Engineer: The starting design is an antibody Fv against a Tail Collar domain protein, possibly a single domain of it.

The target sequence is: MDPLLGDIELFAFDFAPRHWMPCEGQTLSTATYQTLFSLIGITFGGNGITTFCLPDLRNALPMQGMGMHYCIAVEGIYPSRY

The starting design is: VH: QLQLQESGPGLVKPSETLTLTCTVSGGSISTDGVAWVWIRQPPGKGLEWIGHIFYLGFTLYNPSLKSRVTVSVDTSKNQFSLKLNSVAATDTALYYCARMKVTDDGPWFDIWGQGTLVTVSS VL: QSALTQPASVSGSPGQSITISCTGTSSEVMKNNLLSWYQQHPGKAPELMIYKVSKRASGVSDRFSGSKSGNTASLTISGLQAEDEADYYCSSIDRGTGVVFGGGTKLTVL

How does it sit?

Analyst: Every structure and binding outcome here is a computed prediction, not a measurement. H: and L: mark the antibody's heavy and light chains, target residues have no prefix, and numbering is sequential along each chain.

CDR-H2 meets a target helix and nearby loops. H:F54 lies against F37, H:L56 against S38, and H:F58 against F37, G41, I42 and G48. The target's I49 is surrounded by H:H52, H:L60, H:M100, H:V102, H:P107 and L:I93. CDR-H1 meets Q34, and H:D104 hydrogen-bonds to S29.

Engineer: The first round pairs H:H52W with H:T103M. The histidine rests on I49, and the CDR-H3 threonine grazes A31 and T50. Would binding suffer?

Analyst: Yes, predicted binding suffers badly, and no reliable pose emerges. Tryptophan may be too bulky for the space beside I49, but the methionine could also contribute.

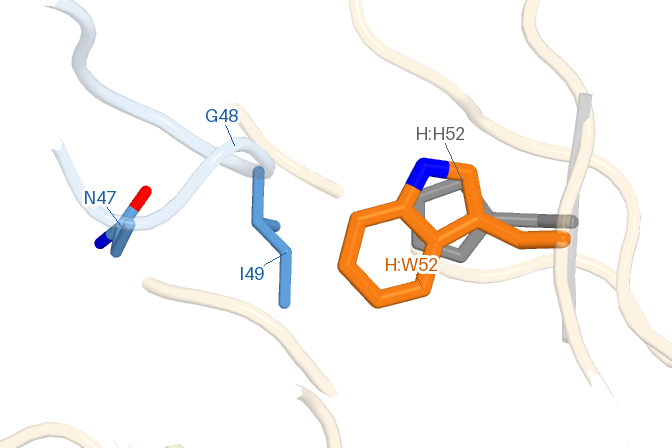
H:H52W near N47, G48 and I49, with the old side chain gray, the new one orange and target residues blue. In every panel, a dashed line is a polar contact in that particular model; the description keeps to bonds found in a majority of the models.

Engineer: H:F58S replaces the ring spanning F37, G41, I42 and G48. Does it undermine what the starting design does well?

Analyst: Yes, it severely undermines predicted binding, and the variant cannot be placed with confidence. Glycines leave backbone exposed for a flat ring to cover, and a small, polar serine probably cannot fill that role.

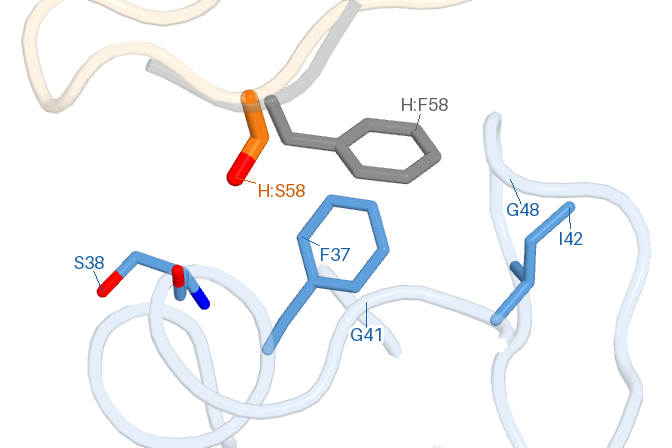
H:F58S laid onto the earlier pose, near F37, G41, I42 and G48.

Engineer: H:L56T changes the leucine against S38, while H:F58L replaces that same ring. Is binding up, down or flat?

Analyst: Far down in the prediction, with no dependable pose. Both side chains shrink, which may loosen CDR-H2 along the helix, though their effects cannot be separated.

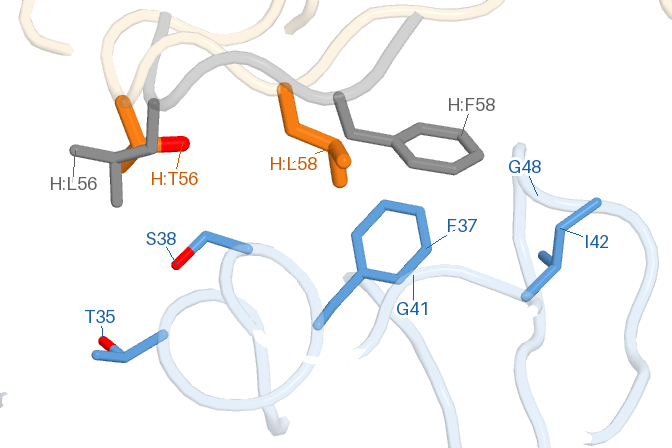
H:L56T and H:F58L near T35, F37, S38 and G41.

Engineer: L:L34Y changes a CDR-L1 leucine with no lasting target contact. True or false: it costs some binding.

Analyst: False; it gains predicted binding, and this becomes the best design so far. The tyrosine lies against T50 and hydrogen-bonds to it. Its longer reach and hydroxyl probably let it engage a polar residue that leucine cannot.

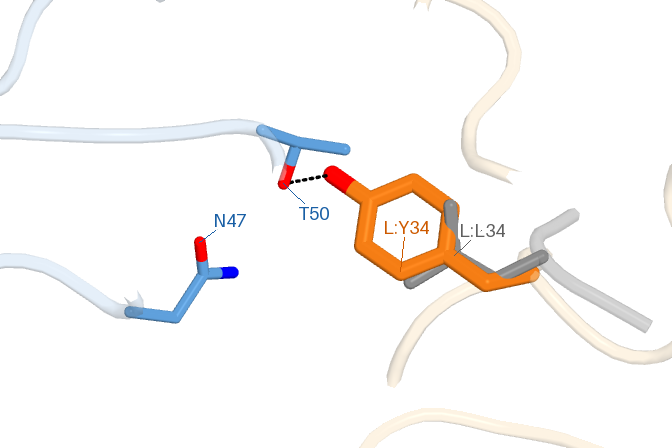
L:L34Y near N47 and T50.

Engineer: With L:L34Y carried forward, H:L60S replaces the CDR-H2 leucine touching G48 and I49. How is the thermodynamic favourability of binding affected?

Analyst: It is predicted to drop sharply, and the pose becomes uncertain. Serine likely removes part of the hydrophobic wall that shields I49 from water.

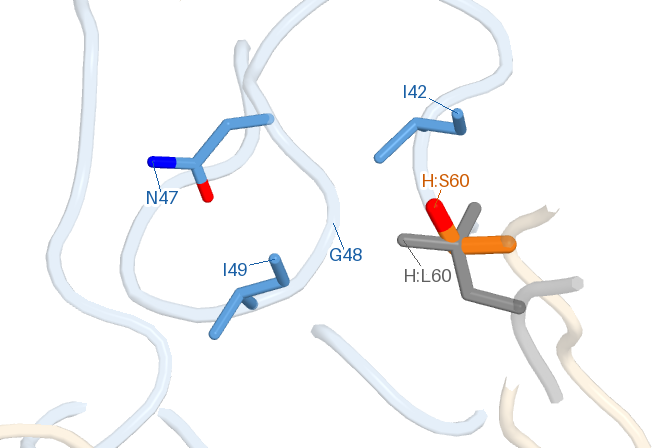
H:L60S near I42, N47, G48 and I49.

Engineer: H:V102L comes with H:T103V. The valine at H:V102 now rests on T50, and the threonine skims A31 and T50. True or false: this outperforms the best design so far.

Analyst: False, the two roughly tie in predicted binding, so neither substitution is kept. The leucine meets I49, and the new valine grazes A31. H:H52 gains a hydrogen bond to the G48 backbone and H:F54 meets Q34, but H:D32 leaves Q34 and H:D104 loses its bond to S29. The gains and losses may cancel.

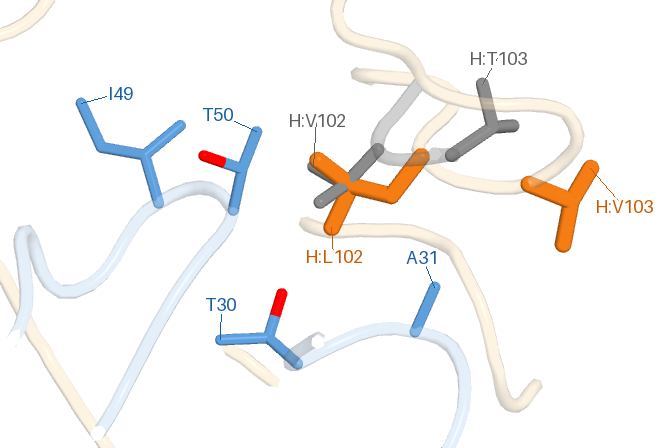
H:V102L and H:T103V near A31, I49 and T50.

Engineer: H:D104H replaces the CDR-H3 aspartate that hydrogen-bonds to S29. Would binding suffer?

Analyst: Yes, it is expected to weaken. Histidine bonds to T32 instead, and H:L56 picks up Y78. A compact carboxylate may suit this hydroxyl-rich edge better than a ring.

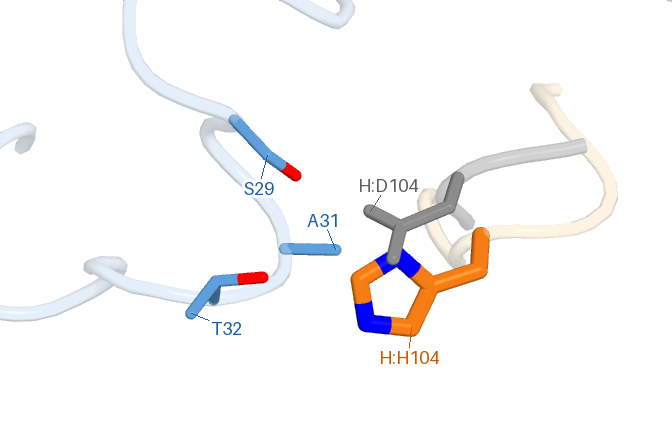
H:D104H near S29, A31 and T32.

Engineer: H:D104I swaps that same partner of S29 for a hydrophobic residue. Does it undermine the best design so far?

Analyst: Yes, modelled binding is weaker. Isoleucine settles against T27 and L28, and the contacts shift. H:G33 makes a backbone hydrogen bond with A31 and H:F54 meets T30 and A31, while H:D32 and H:G33 lose Q34 and H:H52 loses I49. The aspartate's polar contact may help hold the antibody in register.

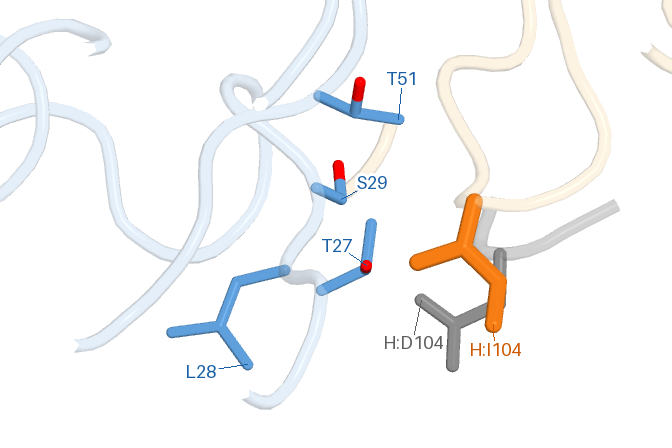
H:D104I near T27, L28 and S29, with the old binder laid onto the new pose.

Engineer: H:L56N changes only the leucine against S38. Up, down or flat?

Analyst: Steeply down for computed binding, with no trustworthy placement. Asparagine is about the size of leucine but polar, so nonpolar packing against the helix seems to matter, even beside a serine.

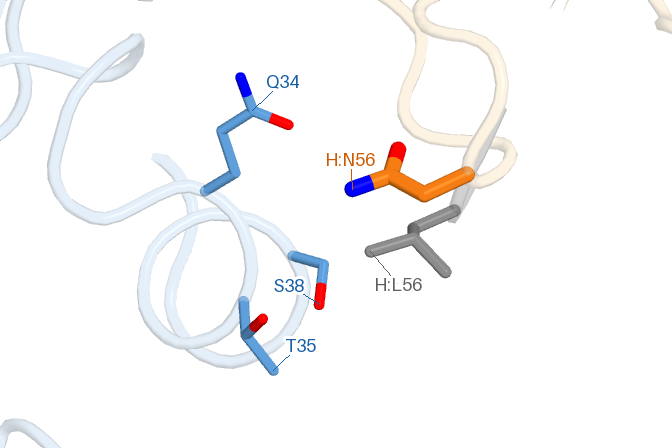
H:L56N near Q34, T35 and S38.

Engineer: This round combines H:T103D and L:R95T. The threonine brushes A31 and T50, and the CDR-L3 arginine has no stable contact. True or false: the pair costs binding.

Analyst: False; predicted binding improves, and both join the best design so far. The aspartate still only brushes A31 and T50, and L:T95 makes no lasting contact, so the contacts do not explain the gain. Both make the antibody more negative, which might matter, but neither can take the credit alone.

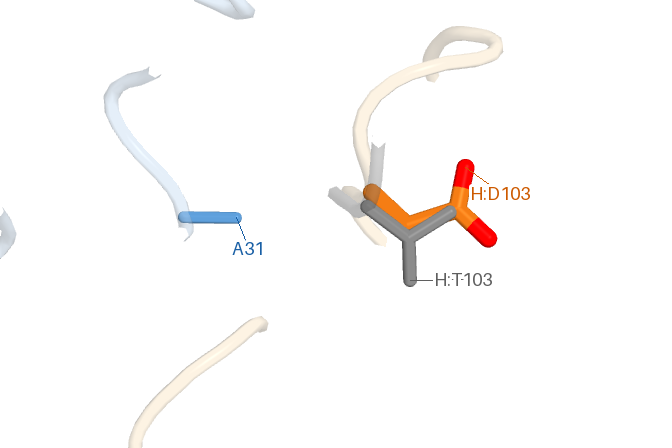
H:T103D near A31.

Engineer: H:G106A adds a methyl group to a CDR-H3 glycine that lightly touches T50. What happens to the favourability of binding?

Analyst: It goes up in the prediction, and the substitution is carried forward. Contact with T50 stays slight, but H:H52 gains a hydrogen bond to the G48 backbone, and H:D104 gains one to T32. Alanine restricts the backbone more than glycine does, so it may steady the loop in a shape that fits.

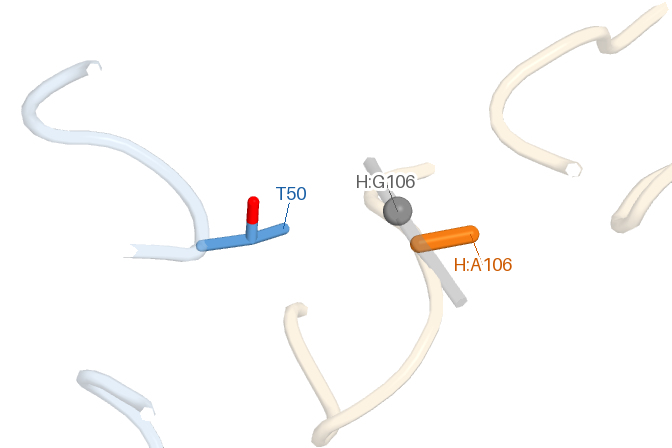
H:G106A near T50.

Engineer: H:F58L is paired with H:D103Q. The ring covers F37, G41, I42 and G48, and the aspartate skims A31 and T50. True or false: this beats the best design so far.

Analyst: False, it is predicted to bind far worse. Leucine keeps only F37, and glutamine has no persistent contact. The hydrogen bonds from H:H52 to G48 and from H:D104 to S29 and T32 disappear. Losing the ring is a plausible cause, though the glutamine may share the blame.

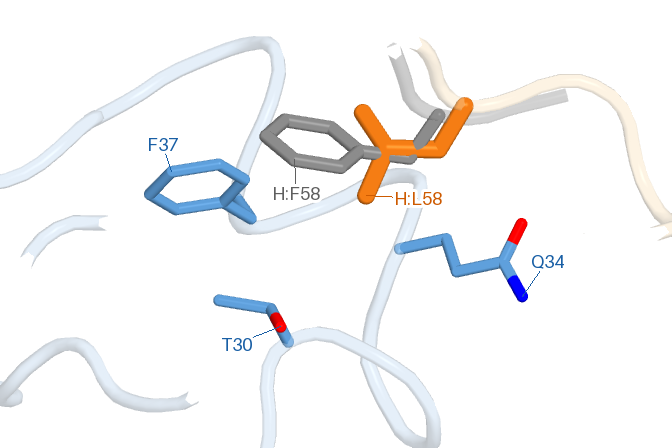
H:F58L near T30, Q34 and F37, with the old binder laid onto the new pose.

Engineer: H:F58Y adds a hydroxyl to the ring covering that patch. Does it undermine binding?

Analyst: Yes, predicted binding falls. Tyrosine keeps F37 and G41 but loses I42 and G48. H:H52 loses its bond to G48, while L:Y34 gains one to N47. The hydroxyl probably keeps the ring from seating as before, so being aromatic is not enough.

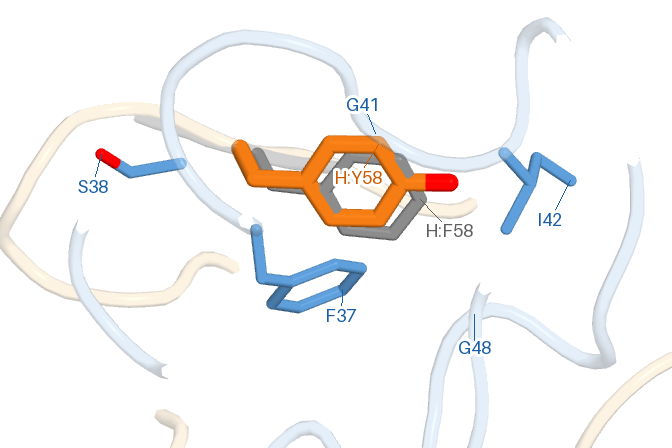
H:F58Y near F37, G41, I42 and G48.

Engineer: H:V102W and H:D103I replace the valine on T50 and the aspartate grazing A31 and T50. Up, down or flat?

Analyst: Down by a wide margin, as modelled, and no convincing pose remains. Leucine is tolerated in place of H:V102 in the earlier pair, so tryptophan may be too large. Removing the neighbouring charge could also matter.

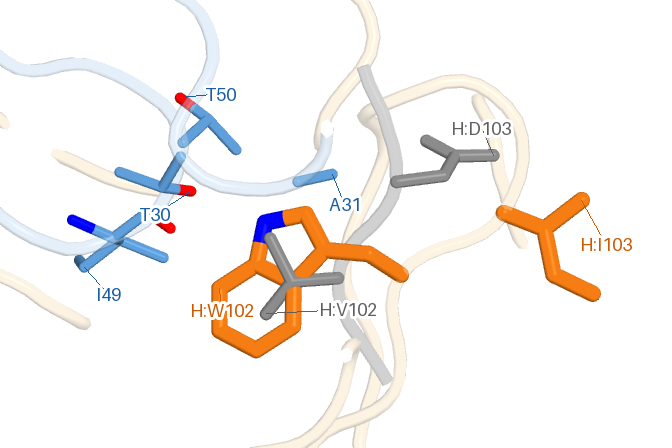
H:V102W and H:D103I laid onto the earlier pose, near A31, I49 and T50.

Engineer: H:F58L now comes with L:G98V. The ring spans its usual patch around F37 and G48, and the CDR-L3 glycine just reaches I49. True or false: binding is lost.

Analyst: True, and the predicted loss is large. Leucine holds F37 and G41 but not I42 or G48, and the valine has no regular contact. L:T97 replaces L:I93 against N47, and the bond from H:H52 to G48 goes. Every variant with H:F58L fares much worse, which points to that substitution, although it never appears alone.

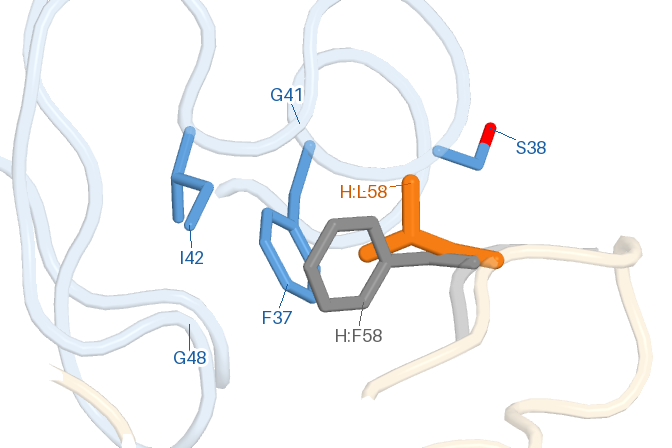
H:F58L near F37, G41, I42 and G48.

Engineer: H:F58I replaces the same ring, and H:P107M replaces the CDR-H3 proline against I49. How does the favourability of binding change?

Analyst: It is computed to go down. Isoleucine touches F37, S38 and G41 but misses I42 and G48, while methionine stays against I49. L:Y34 gains a hydrogen bond to N47, and H:H52 loses its bond to G48. A branched side chain apparently cannot match the ring's span, though losing proline may also loosen CDR-H3.

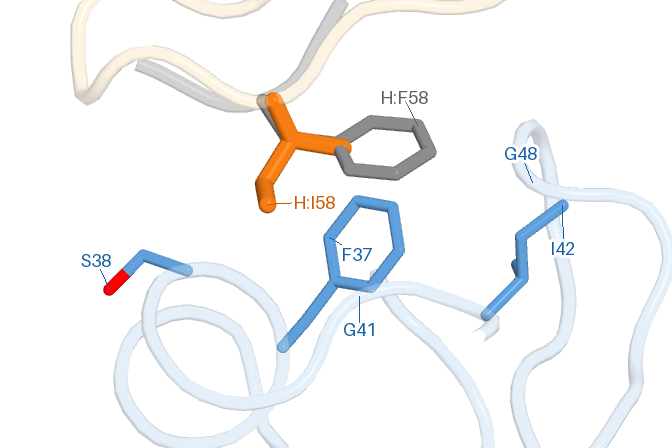
H:F58I near F37, S38, G41, I42 and G48.

Engineer: H:H52V replaces the histidine that rests on I49 and bonds to the G48 backbone. What does that do to the favourability of binding?

Analyst: It is essentially unaffected in the prediction, so the histidine stays. Valine makes no consistent contact, but H:F54 now meets I49 and may compensate. The bond to G48 thus looks dispensable, and its loss alone probably does not explain the H:F58 results.

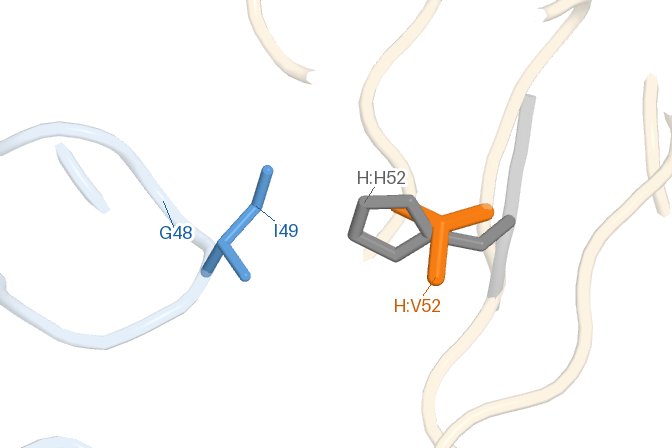
H:H52V near G48 and I49.

Engineer: Which design is best overall?

Analyst: The one carrying L:L34Y, H:T103D, L:R95T and H:G106A. It is predicted to bind far better than the start, with moderate confidence in its interface.

Its sequence is: VH: QLQLQESGPGLVKPSETLTLTCTVSGGSISTDGVAWVWIRQPPGKGLEWIGHIFYLGFTLYNPSLKSRVTVSVDTSKNQFSLKLNSVAATDTALYYCARMKVDDDAPWFDIWGQGTLVTVSS VL: QSALTQPASVSGSPGQSITISCTGTSSEVMKNNYLSWYQQHPGKAPELMIYKVSKRASGVSDRFSGSKSGNTASLTISGLQAEDEADYYCSSIDTGTGVVFGGGTKLTVL

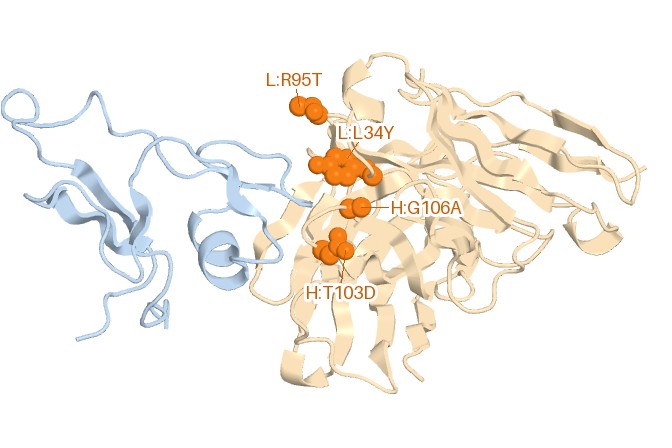
The whole final complex, with the target pale blue, the binder pale orange and side chains that differ from the start as orange spheres.

Engineer: What does this target want from a binder?

Analyst: The predictions favour a hydrophobic CDR-H2 face, with phenylalanine at H:58 across F37, G41, I42 and G48, leucine at H:56 against T35 and S38, and leucine at H:60 beside G48 and I49. H:M100, H:P107 and L:I93 complete the nonpolar surround of I49.

At the polar rim, they favour tyrosine at L:34 for T50 and aspartate at H:104 for S29 and T32, with alanine at H:106 perhaps steadying the loop. H:D103 and L:T95 are favoured as a pair, for unclear reasons.

There is some latitude at H:52 and H:102, although the pairs that put tryptophan at either fare badly. The predictions argue against replacing H:D104 with histidine or isoleucine, against replacing H:F58 even with tyrosine, and most strongly against small polar side chains at H:56, H:58 or H:60.